# Fitting a Minibinder to the NAD-Binding Domain of a Malic Enzyme

The surface covered by this binder was largely helical: a nonpolar patch of isoleucine, alanine, methionine and leucine, accompanied by a few polar side chains. It belonged to the malic enzyme NAD-binding domain-containing protein of Aliarcobacter butzleri.

Target sequence: MHDDQHGTAIITSAALMNASEMIDIKIEDMKIVVVGAGAAAIACSTMYKELGVKNLIMCDSKGVIHKGRTDLNKYKKEFITQTDITTMEEAFKDANMVLGLSKPGTFSQEHIKLMSEEPIVFTLANPTPELFPEEVFEVKPKAIVGTGRSDCPNQVNNVLGFPFIFRGALDVQARTK

Starting binder, 78 residues: PTRRVRVNRTYFQLLVLYALLHEEPELFEIYYRRFLRGLRDGDDYAFEDEEEEDRMRDIAERFYRRQGEDVEFEVEDR

Backbone model:
Amino acid sequence: MHDDQHGTAIITSAALMNASEMIDIKIEDMKIVVVGAGAAAIACSTMYKELGVKNLIMCDSKGVIHKGRTDLNKYKKEFITQTDITTMEEAFKDANMVLGLSKPGTFSQEHIKLMSEEPIVFTLANPTPELFPEEVFEVKPKAIVGTGRSDCPNQVNNVLGFPFIFRGALDVQARTK
Amino acid sequence: PTRRVRVNRTYFQLLVLYALLHEEPELFEIYYRRFLRGLRDGDDYAFEDEEEEDRMRDIAERFYRRQGEDVEFEVEDR
């Protein structure tokens, strides 16, 4: 239950590779929003860039980490967006994936509505996800949703059987809603 | 029942790392650093030879079997 940022980064990287195949969009072409800028979000986003992600937009408690920000620590500075967007609505517009590593209420159904038709929505905040799967399905019925849970603190249980069950779990969640 | 599963090299390394994180923390630290360095440098494989790969495969397969996944990994693009 210590250093779970690395476990999270490993699991979410494998999930990214699976998601890319499921929605048939190359990793390098995906638009990804990361909501949260703590240790786990930095670790996940760093691995995502190394895996080929080119369009990643990170948000902290003050919103999008954009070029006009002057309050950024050295870790956040690596994630300043290369575009002129400044709002979360702009970040979510047509996004293929959101990685929630923050708290309930940091993004809403209205943000999800702005995403692509088949968005990947990982709401990994603990103990309560940013949105429950049914809330996502209400506004994006074709979404693929993953959440976190803990059999031991900080373990993402829906990825425990990752090599074989994770793909099935994603398919089941998408198809049952 | 035992399933043979084809995985690309990056995906296999992620599976191994997850197993090591839970089973062999000292080995995890070593291989995680190699994996991250490989991603940055374009060297997409953290194992030095087939013997090391086989040992890591065995560790991963045993871990996932204990989790209820009876699989044998075949790594693509060696």

On the binder's first helix, Thr10, Tyr11, Leu14 and Tyr18 covered the target from Ile10 to Asn18. On its second, Phe28 and Tyr32 met target Ile10, while Phe35, Leu39 and Arg40 covered the region of target Met47, Glu50 and Leu51.

All structures and shifts in binding came from computation, not experiment. Each round altered the incumbent, the best design so far, and was judged against it. Residues below belong to the binder unless assigned to the target.

## The two contact helices

Round 1 combined Gln13Lys, Tyr32Phe and Arg66Glu. Tyr32 had lain against target His6 and Ile10, hydrogen bonding to the histidine; the other two had no steady partners. The variant ranked worse and could not be placed reliably on the target. Phenylalanine lacks tyrosine's hydroxyl, but two charges also changed, so the cause remained open.

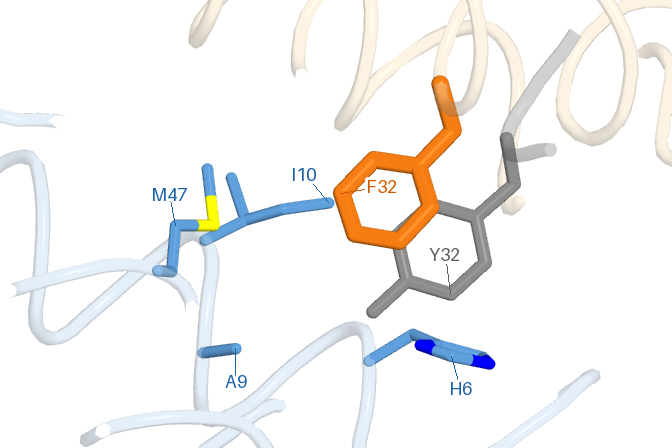
Tyr32Phe near target His6, Ile10 and Met47, with the old side chain gray, the new one orange and target residues blue. Each close-up shows one of several predicted models, with close polar atoms joined by dashes; only those that persist from model to model count as bonds in the text.

Round 2 paired Leu14Phe with Leu36Asp. Leu14 had nestled against target Ile10, Ser13 and Ala14, while Leu36, on the second helix, grazed target Met47. Predicted affinity fell, and no dependable complex emerged. Either a bulky ring in leucine's place or a carboxylate beside methionine may have disturbed the packing.

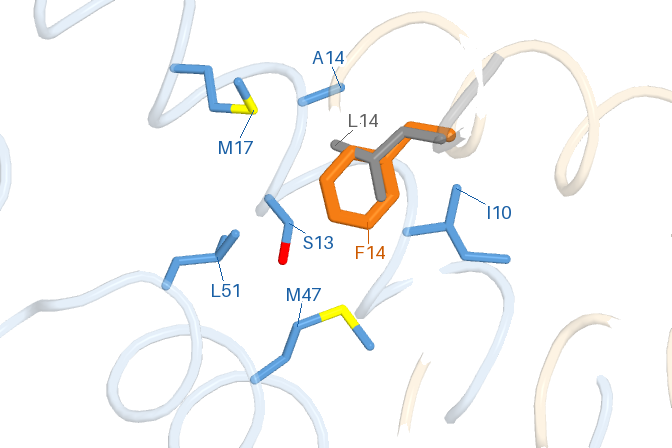
Leu14Phe beside target Ile10, Ser13, Ala14 and Met17.

Round 3 made Leu14Gly at the same site, with Leu21Ser and Tyr64Trp. Leu21 had brushed target Gly7, and Tyr64, on the third helix, had no lasting contact. The design ranked far worse, its position on the target uncertain. Glycine probably left a cavity and loosened the first helix, although its effect was not isolated.

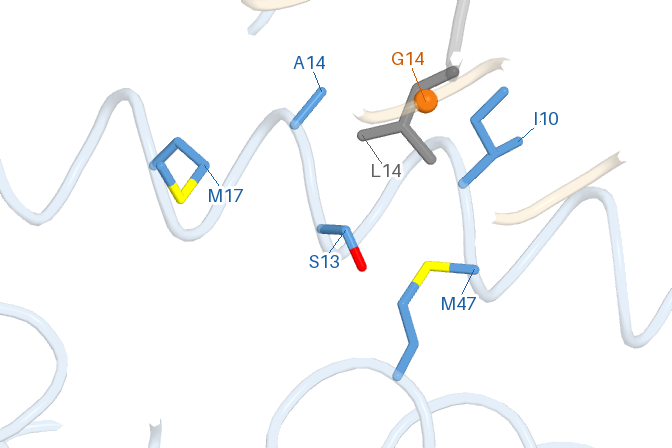
Leu14Gly facing target Ile10, Ser13 and Ala14.

Round 4 tried Tyr32Gln and Glu69Tyr, replacing the ring bonded to target His6 and a loop residue without a steady partner. The ranking was essentially unchanged, and the incumbent stayed. Gln32 only skimmed target His6, but Tyr69 lay against target Phe162, Pro163 and Phe166. Tyr18 also gained contact with target Gly7, and Leu21 with target His6. Gains and losses may have cancelled.

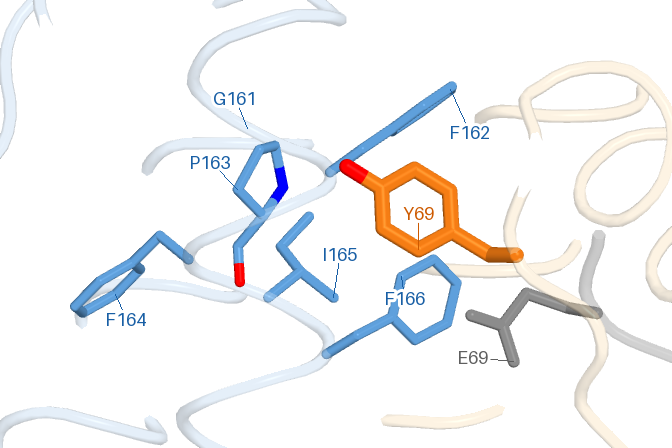
Glu69Tyr near target Phe162, Pro163 and Phe166.

Round 5 introduced Leu14Lys, Tyr32His and Leu36Ala. The first two positions had shared target Ile10, and the third had lightly touched target Met47. This variant underperformed heavily in silico and yielded no trustworthy arrangement. Burying lysine's charge against nonpolar residues was a plausible cost, perhaps compounded by the two smaller side chains.

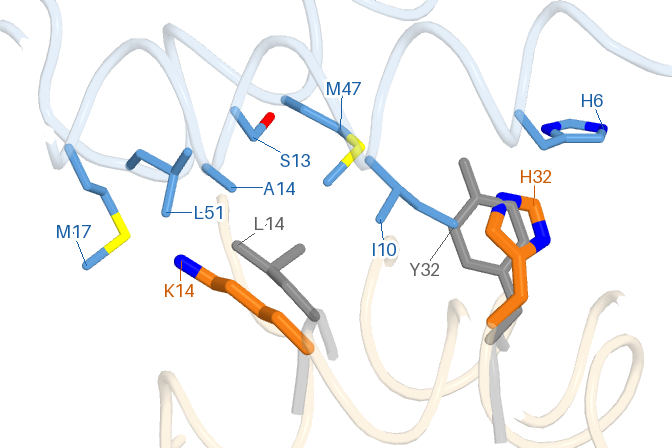
Leu14Lys and Tyr32His, overlaid on the earlier design's pose, near target His6, Ile10 and Ala14.

Round 6 brought Leu17Lys, Phe28Leu and Leu39Met. Phe28 had pressed on target Ile10, which Leu17 just reached, and Leu39 had rested on target Glu50 and Leu51. Predicted affinity fell sharply, and the new contacts could not be established. Adding a charge and removing a ring around the same isoleucine may have spoiled its hydrophobic cover.

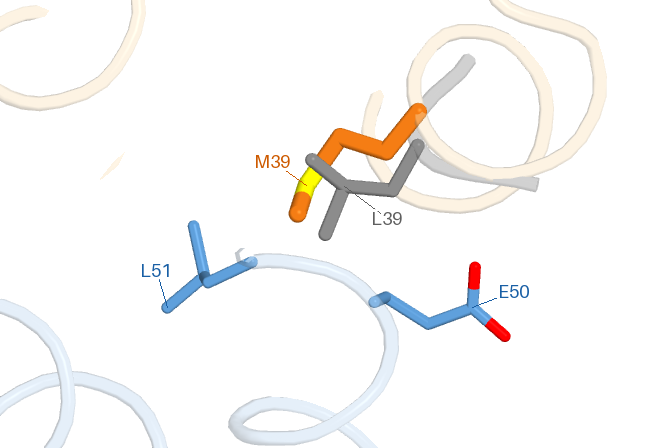
Leu39Met, superimposed on the earlier design's pose, beside target Glu50 and Leu51.

## The borders of the helical face

Round 7 joined Leu21Gln to Tyr64Phe. Of the old residues, only Leu21 had touched the target, faintly, at its Gly7. The variant ranked better and became the incumbent. Gln21 lightly met target Asp3 and Gly7, while Phe64 settled against target Phe162. Glutamine may have suited the polar border, and a ring without a hydroxyl the aromatic patch; neither was tested alone.

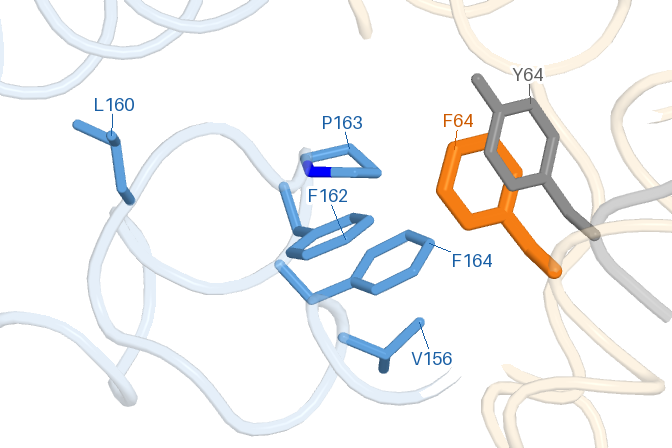
Tyr64Phe near target Val156, Leu160 and Phe162.

Round 8 tested Tyr18Phe and Leu36Met. Tyr18 had leaned on target Ile11, and Leu36 still scarcely reached target Met47. The pair outperformed the incumbent in silico and was carried forward. The binder shifted: Phe18 kept target Ile11, and Met36 spread across target Thr46, Met47 and Glu50. Tyr11 gained target Ala169, Phe28 gained target His6, and Glu29 took over Tyr32's hydrogen bond to that histidine. Methionine's flexible reach and a less polar ring could both have helped.

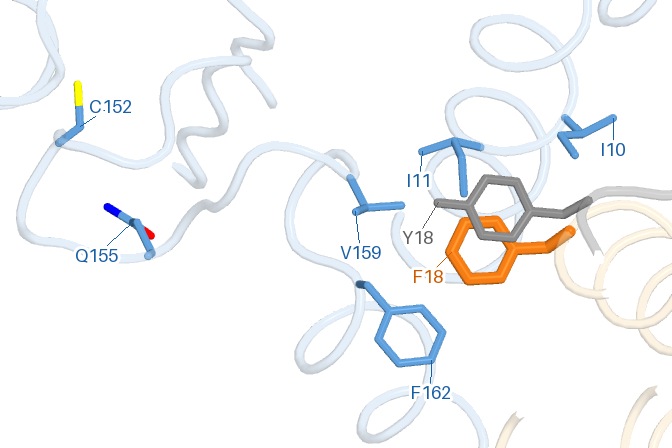
Tyr18Phe among target Ile10, Ile11, Val159 and Phe162.

## The first strand, the loops and the helical contacts

Round 9 made Val5Thr in the first strand and Asn8Val in the following loop. Val5 had grazed target Leu170 and Gln173, and Asn8 target Met17. The design ranked far worse. Neither new residue held a contact, and the binder moved. Arg3 formed a salt bridge with target Glu28, Val7 met target Met17, and Tyr32 reclaimed the bond to target His6 from Glu29, but Met36 lost target Thr46. The new contacts apparently did not compensate for the displacement.

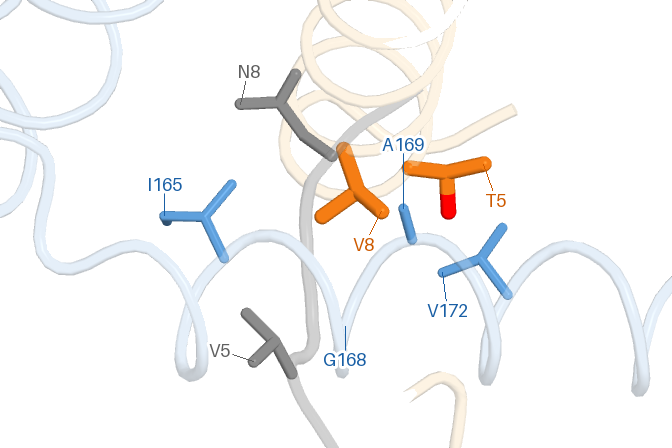
Val5Thr and Asn8Val, with the old binder overlaid on the new pose, near target Ile165, Ala169 and Val172.

Round 10 combined Arg6Gln, Asn8Tyr and Glu69Phe, at positions in glancing contact with target Gln173, Met17 and Leu170, respectively. Predicted affinity dropped steeply, leaving no credible bound structure. Such slight contacts did not explain the loss, though aromatic side chains may have disturbed the loops.

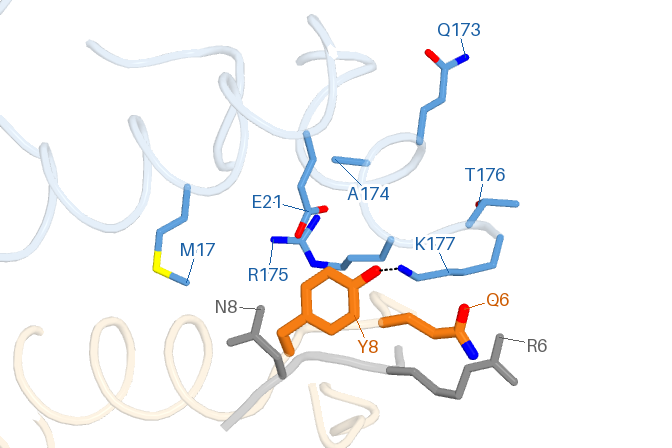
Arg6Gln and Asn8Tyr near target Met17, Glu21 and Gln173.

Round 11 repeated Arg6Gln, near target Gln173, with Leu39Glu, where leucine had covered target Glu50 and Leu51. It underperformed by a wide margin in silico, and its placement was unresolved. A carboxylate here would probably repel the target's glutamate while sacrificing nonpolar contact.

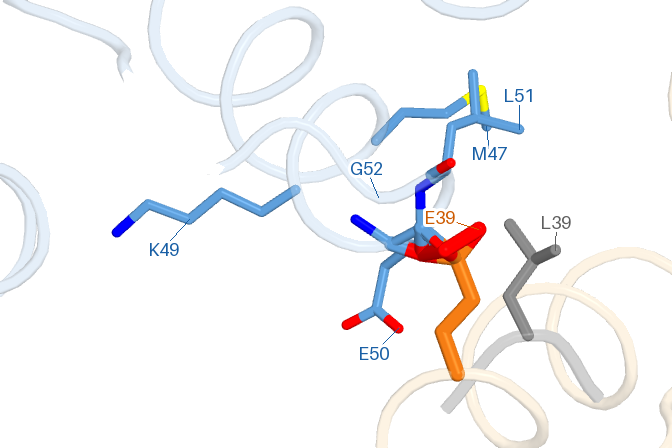
Leu39Glu beside target Lys49, Glu50 and Leu51.

Round 12 comprised Arg3Ile, Leu14Phe and Met36Gly. Arg3 had hydrogen bonded to the backbone of target Leu170, Leu14 had covered target Ile10, Ser13 and Ala14, and Met36 had spanned target Thr46, Met47 and Glu50. The result ranked far worse, without a reliable binding mode. A lost bond, crowding on the first helix and a gap on the second were all possible causes.

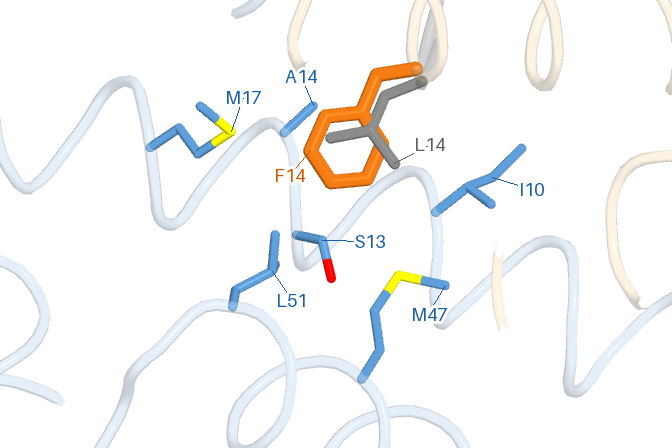
Leu14Phe, laid over the earlier design's pose, near target Ile10, Ser13 and Ala14.

Round 13 put Arg3Ile together with Leu39Glu, altering the partners of the target's Leu170 backbone and of its Glu50 and Leu51. Predicted affinity fell greatly, and no convincing complex formed. The shared fate of both Glu39 variants suggested charge repulsion, although each had also lost an arginine.

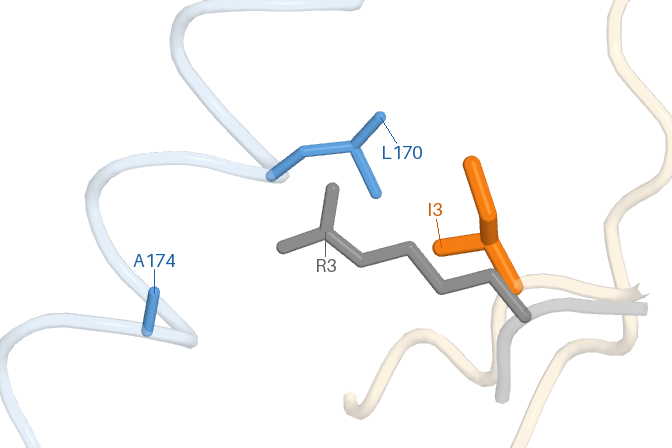
Arg3Ile, overlaid on the earlier design's pose, near target Leu170 and Ala174.

Round 14 introduced Val5Tyr and Arg6Trp. Both old residues had brushed target Gln173, and Val5 also target Leu170. The variant ranked far below the incumbent and could not be positioned with confidence. Adjacent large rings may have crowded the interface edge or upset the strand.

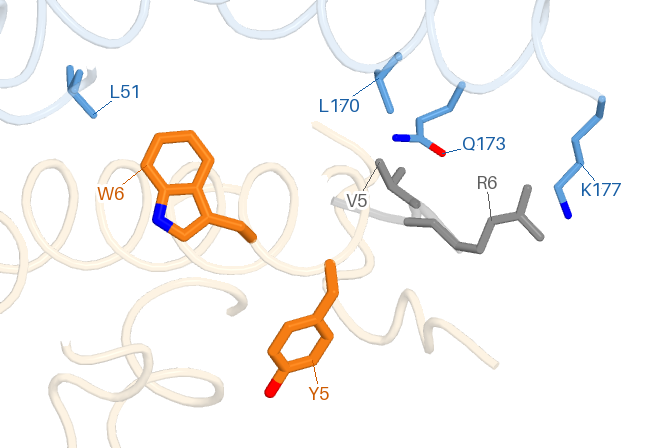
Val5Tyr and Arg6Trp, superimposed on the earlier design's pose, near target Leu170, Gln173 and Lys177.

## The binder's rings along the target's first helix

Round 15 paired Tyr11Phe with the reversion Phe18Tyr. Tyr11 had lain against target Ala14, Met17, Asn18 and Ala169, hydrogen bonding to target Asn18 and the backbone of target Ile165. Phe18 had rested on target Ile11. The design ranked worse. Phe11 kept the packing without either bond, Tyr18 added target Phe162, and the binder shifted, losing Glu29's bond to target His6. A hydroxyl seemed useful where it had polar partners and perhaps costly among nonpolar ones.

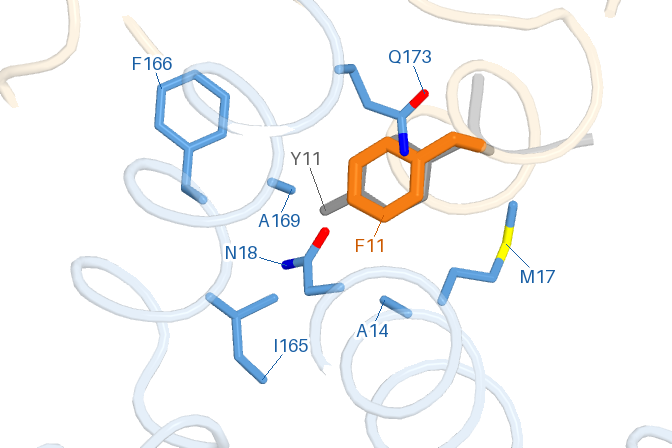
Tyr11Phe among target Ala14, Met17, Asn18 and Ile165.

Round 16 made Tyr11Arg, Phe28Tyr and Tyr32Trp. Besides the hydrogen-bonded Tyr11, this replaced both rings covering target His6 and Ile10, of which Tyr32 also met target Met47. A large fall in predicted affinity followed, with no dependable geometry. Arginine probably could not reproduce tyrosine's fit, and the enlarged rings may have competed for space.

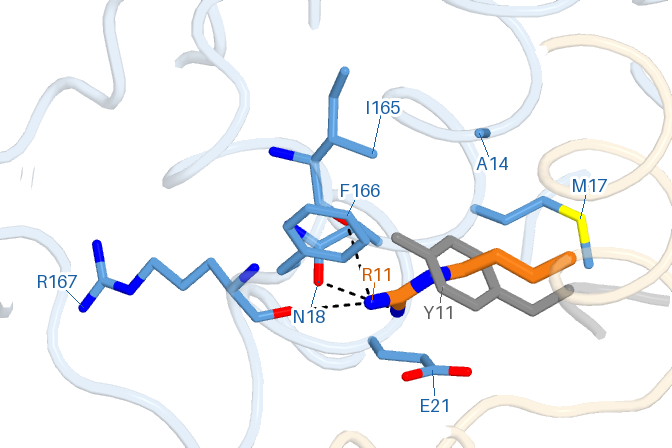
Tyr11Arg near target Met17, Asn18, Glu21 and Ile165.

Round 17 tried Phe28Tyr with Glu29Arg. Phe28 had covered target His6 and Ile10, while Glu29 had bonded to that histidine despite lying near the like charge of target Asp3. The variant greatly underperformed in silico. Tyr28 retained only target Ile10, Arg29 found no steady partner, and Met36 lost target Thr46. Releasing the histidine likely outweighed any relief of repulsion and a new salt bridge between Arg3 and target Asp171.

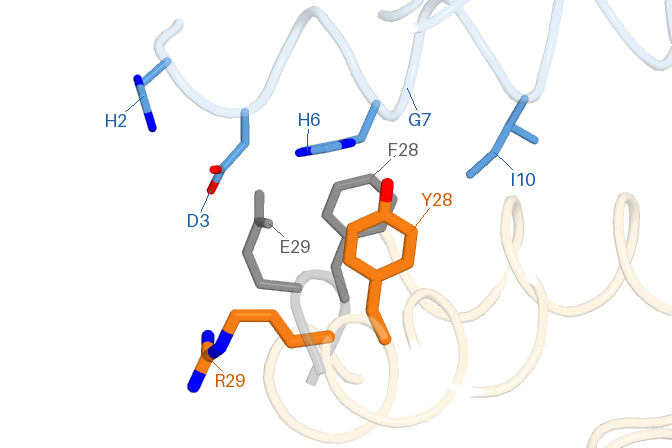
Phe28Tyr and Glu29Arg near target Asp3, His6 and Ile10.

Round 18 combined Asn8Ser, Phe18Met and Glu69Gln. Phe18 had sat on target Ile11, while Asn8 and Glu69 had skimmed target Met17 and Leu170, respectively. Predicted affinity rose, and all three changes were kept. Met18 reached both target Ile10 and Ile11, Ser8 still grazed target Met17, Gln69 had no lasting contact, and Tyr11 lost target Ala169. Methionine may have followed the branched isoleucines better than a rigid ring, though the loop changes could also have contributed.

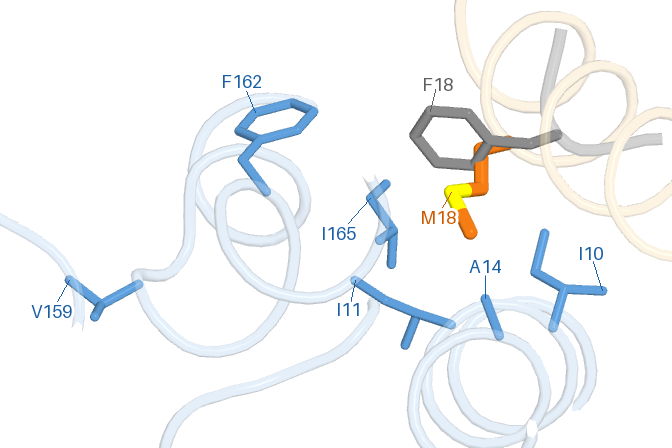
Phe18Met among target Ile10, Ile11, Ala14 and Phe162.

## The whole interface

The round 18 design was the best overall, ranking far better than the start with a confidently predicted interface. It carried Asn8Ser, Tyr18Met, Leu21Gln, Leu36Met, Tyr64Phe and Glu69Gln.

Final binder: PTRRVRVSRTYFQLLVLMALQHEEPELFEIYYRRFMRGLRDGDDYAFEDEEEEDRMRDIAERFFRRQGQDVEFEVEDR

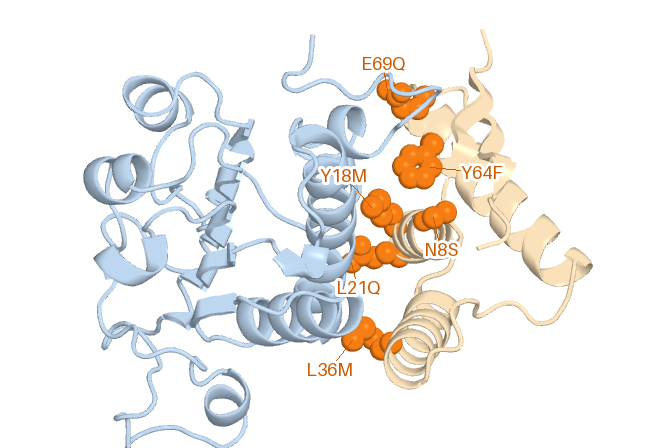
The final complex, with the target pale blue, the binder pale orange and side chains that differ from the start as orange spheres.

The predictions favored close hydrophobic cover of target Ile10, Ile11 and Ala14, supplied by leucine at binder positions 14 and 17, methionine at 18, and rings at 28 and 32. They also favored Phe35, Met36 and Leu39 over the region from target Thr46 to Leu51, with Phe64 and Phe73 against target Phe166.

Polar groups were favored where they had partners: Tyr11 with target Asn18 and the target's Ile165 backbone, Gln21 with the backbone of target Asp3, Glu29 with target His6, and Arg40 with target Glu50.

Because changes always came in groups, the cautions remained inferences. The predictions disfavored designs with glycine, lysine or phenylalanine at binder position 14, an acid at 39, replacements for Tyr11 or Phe28, or changes to the first strand, however light its contacts.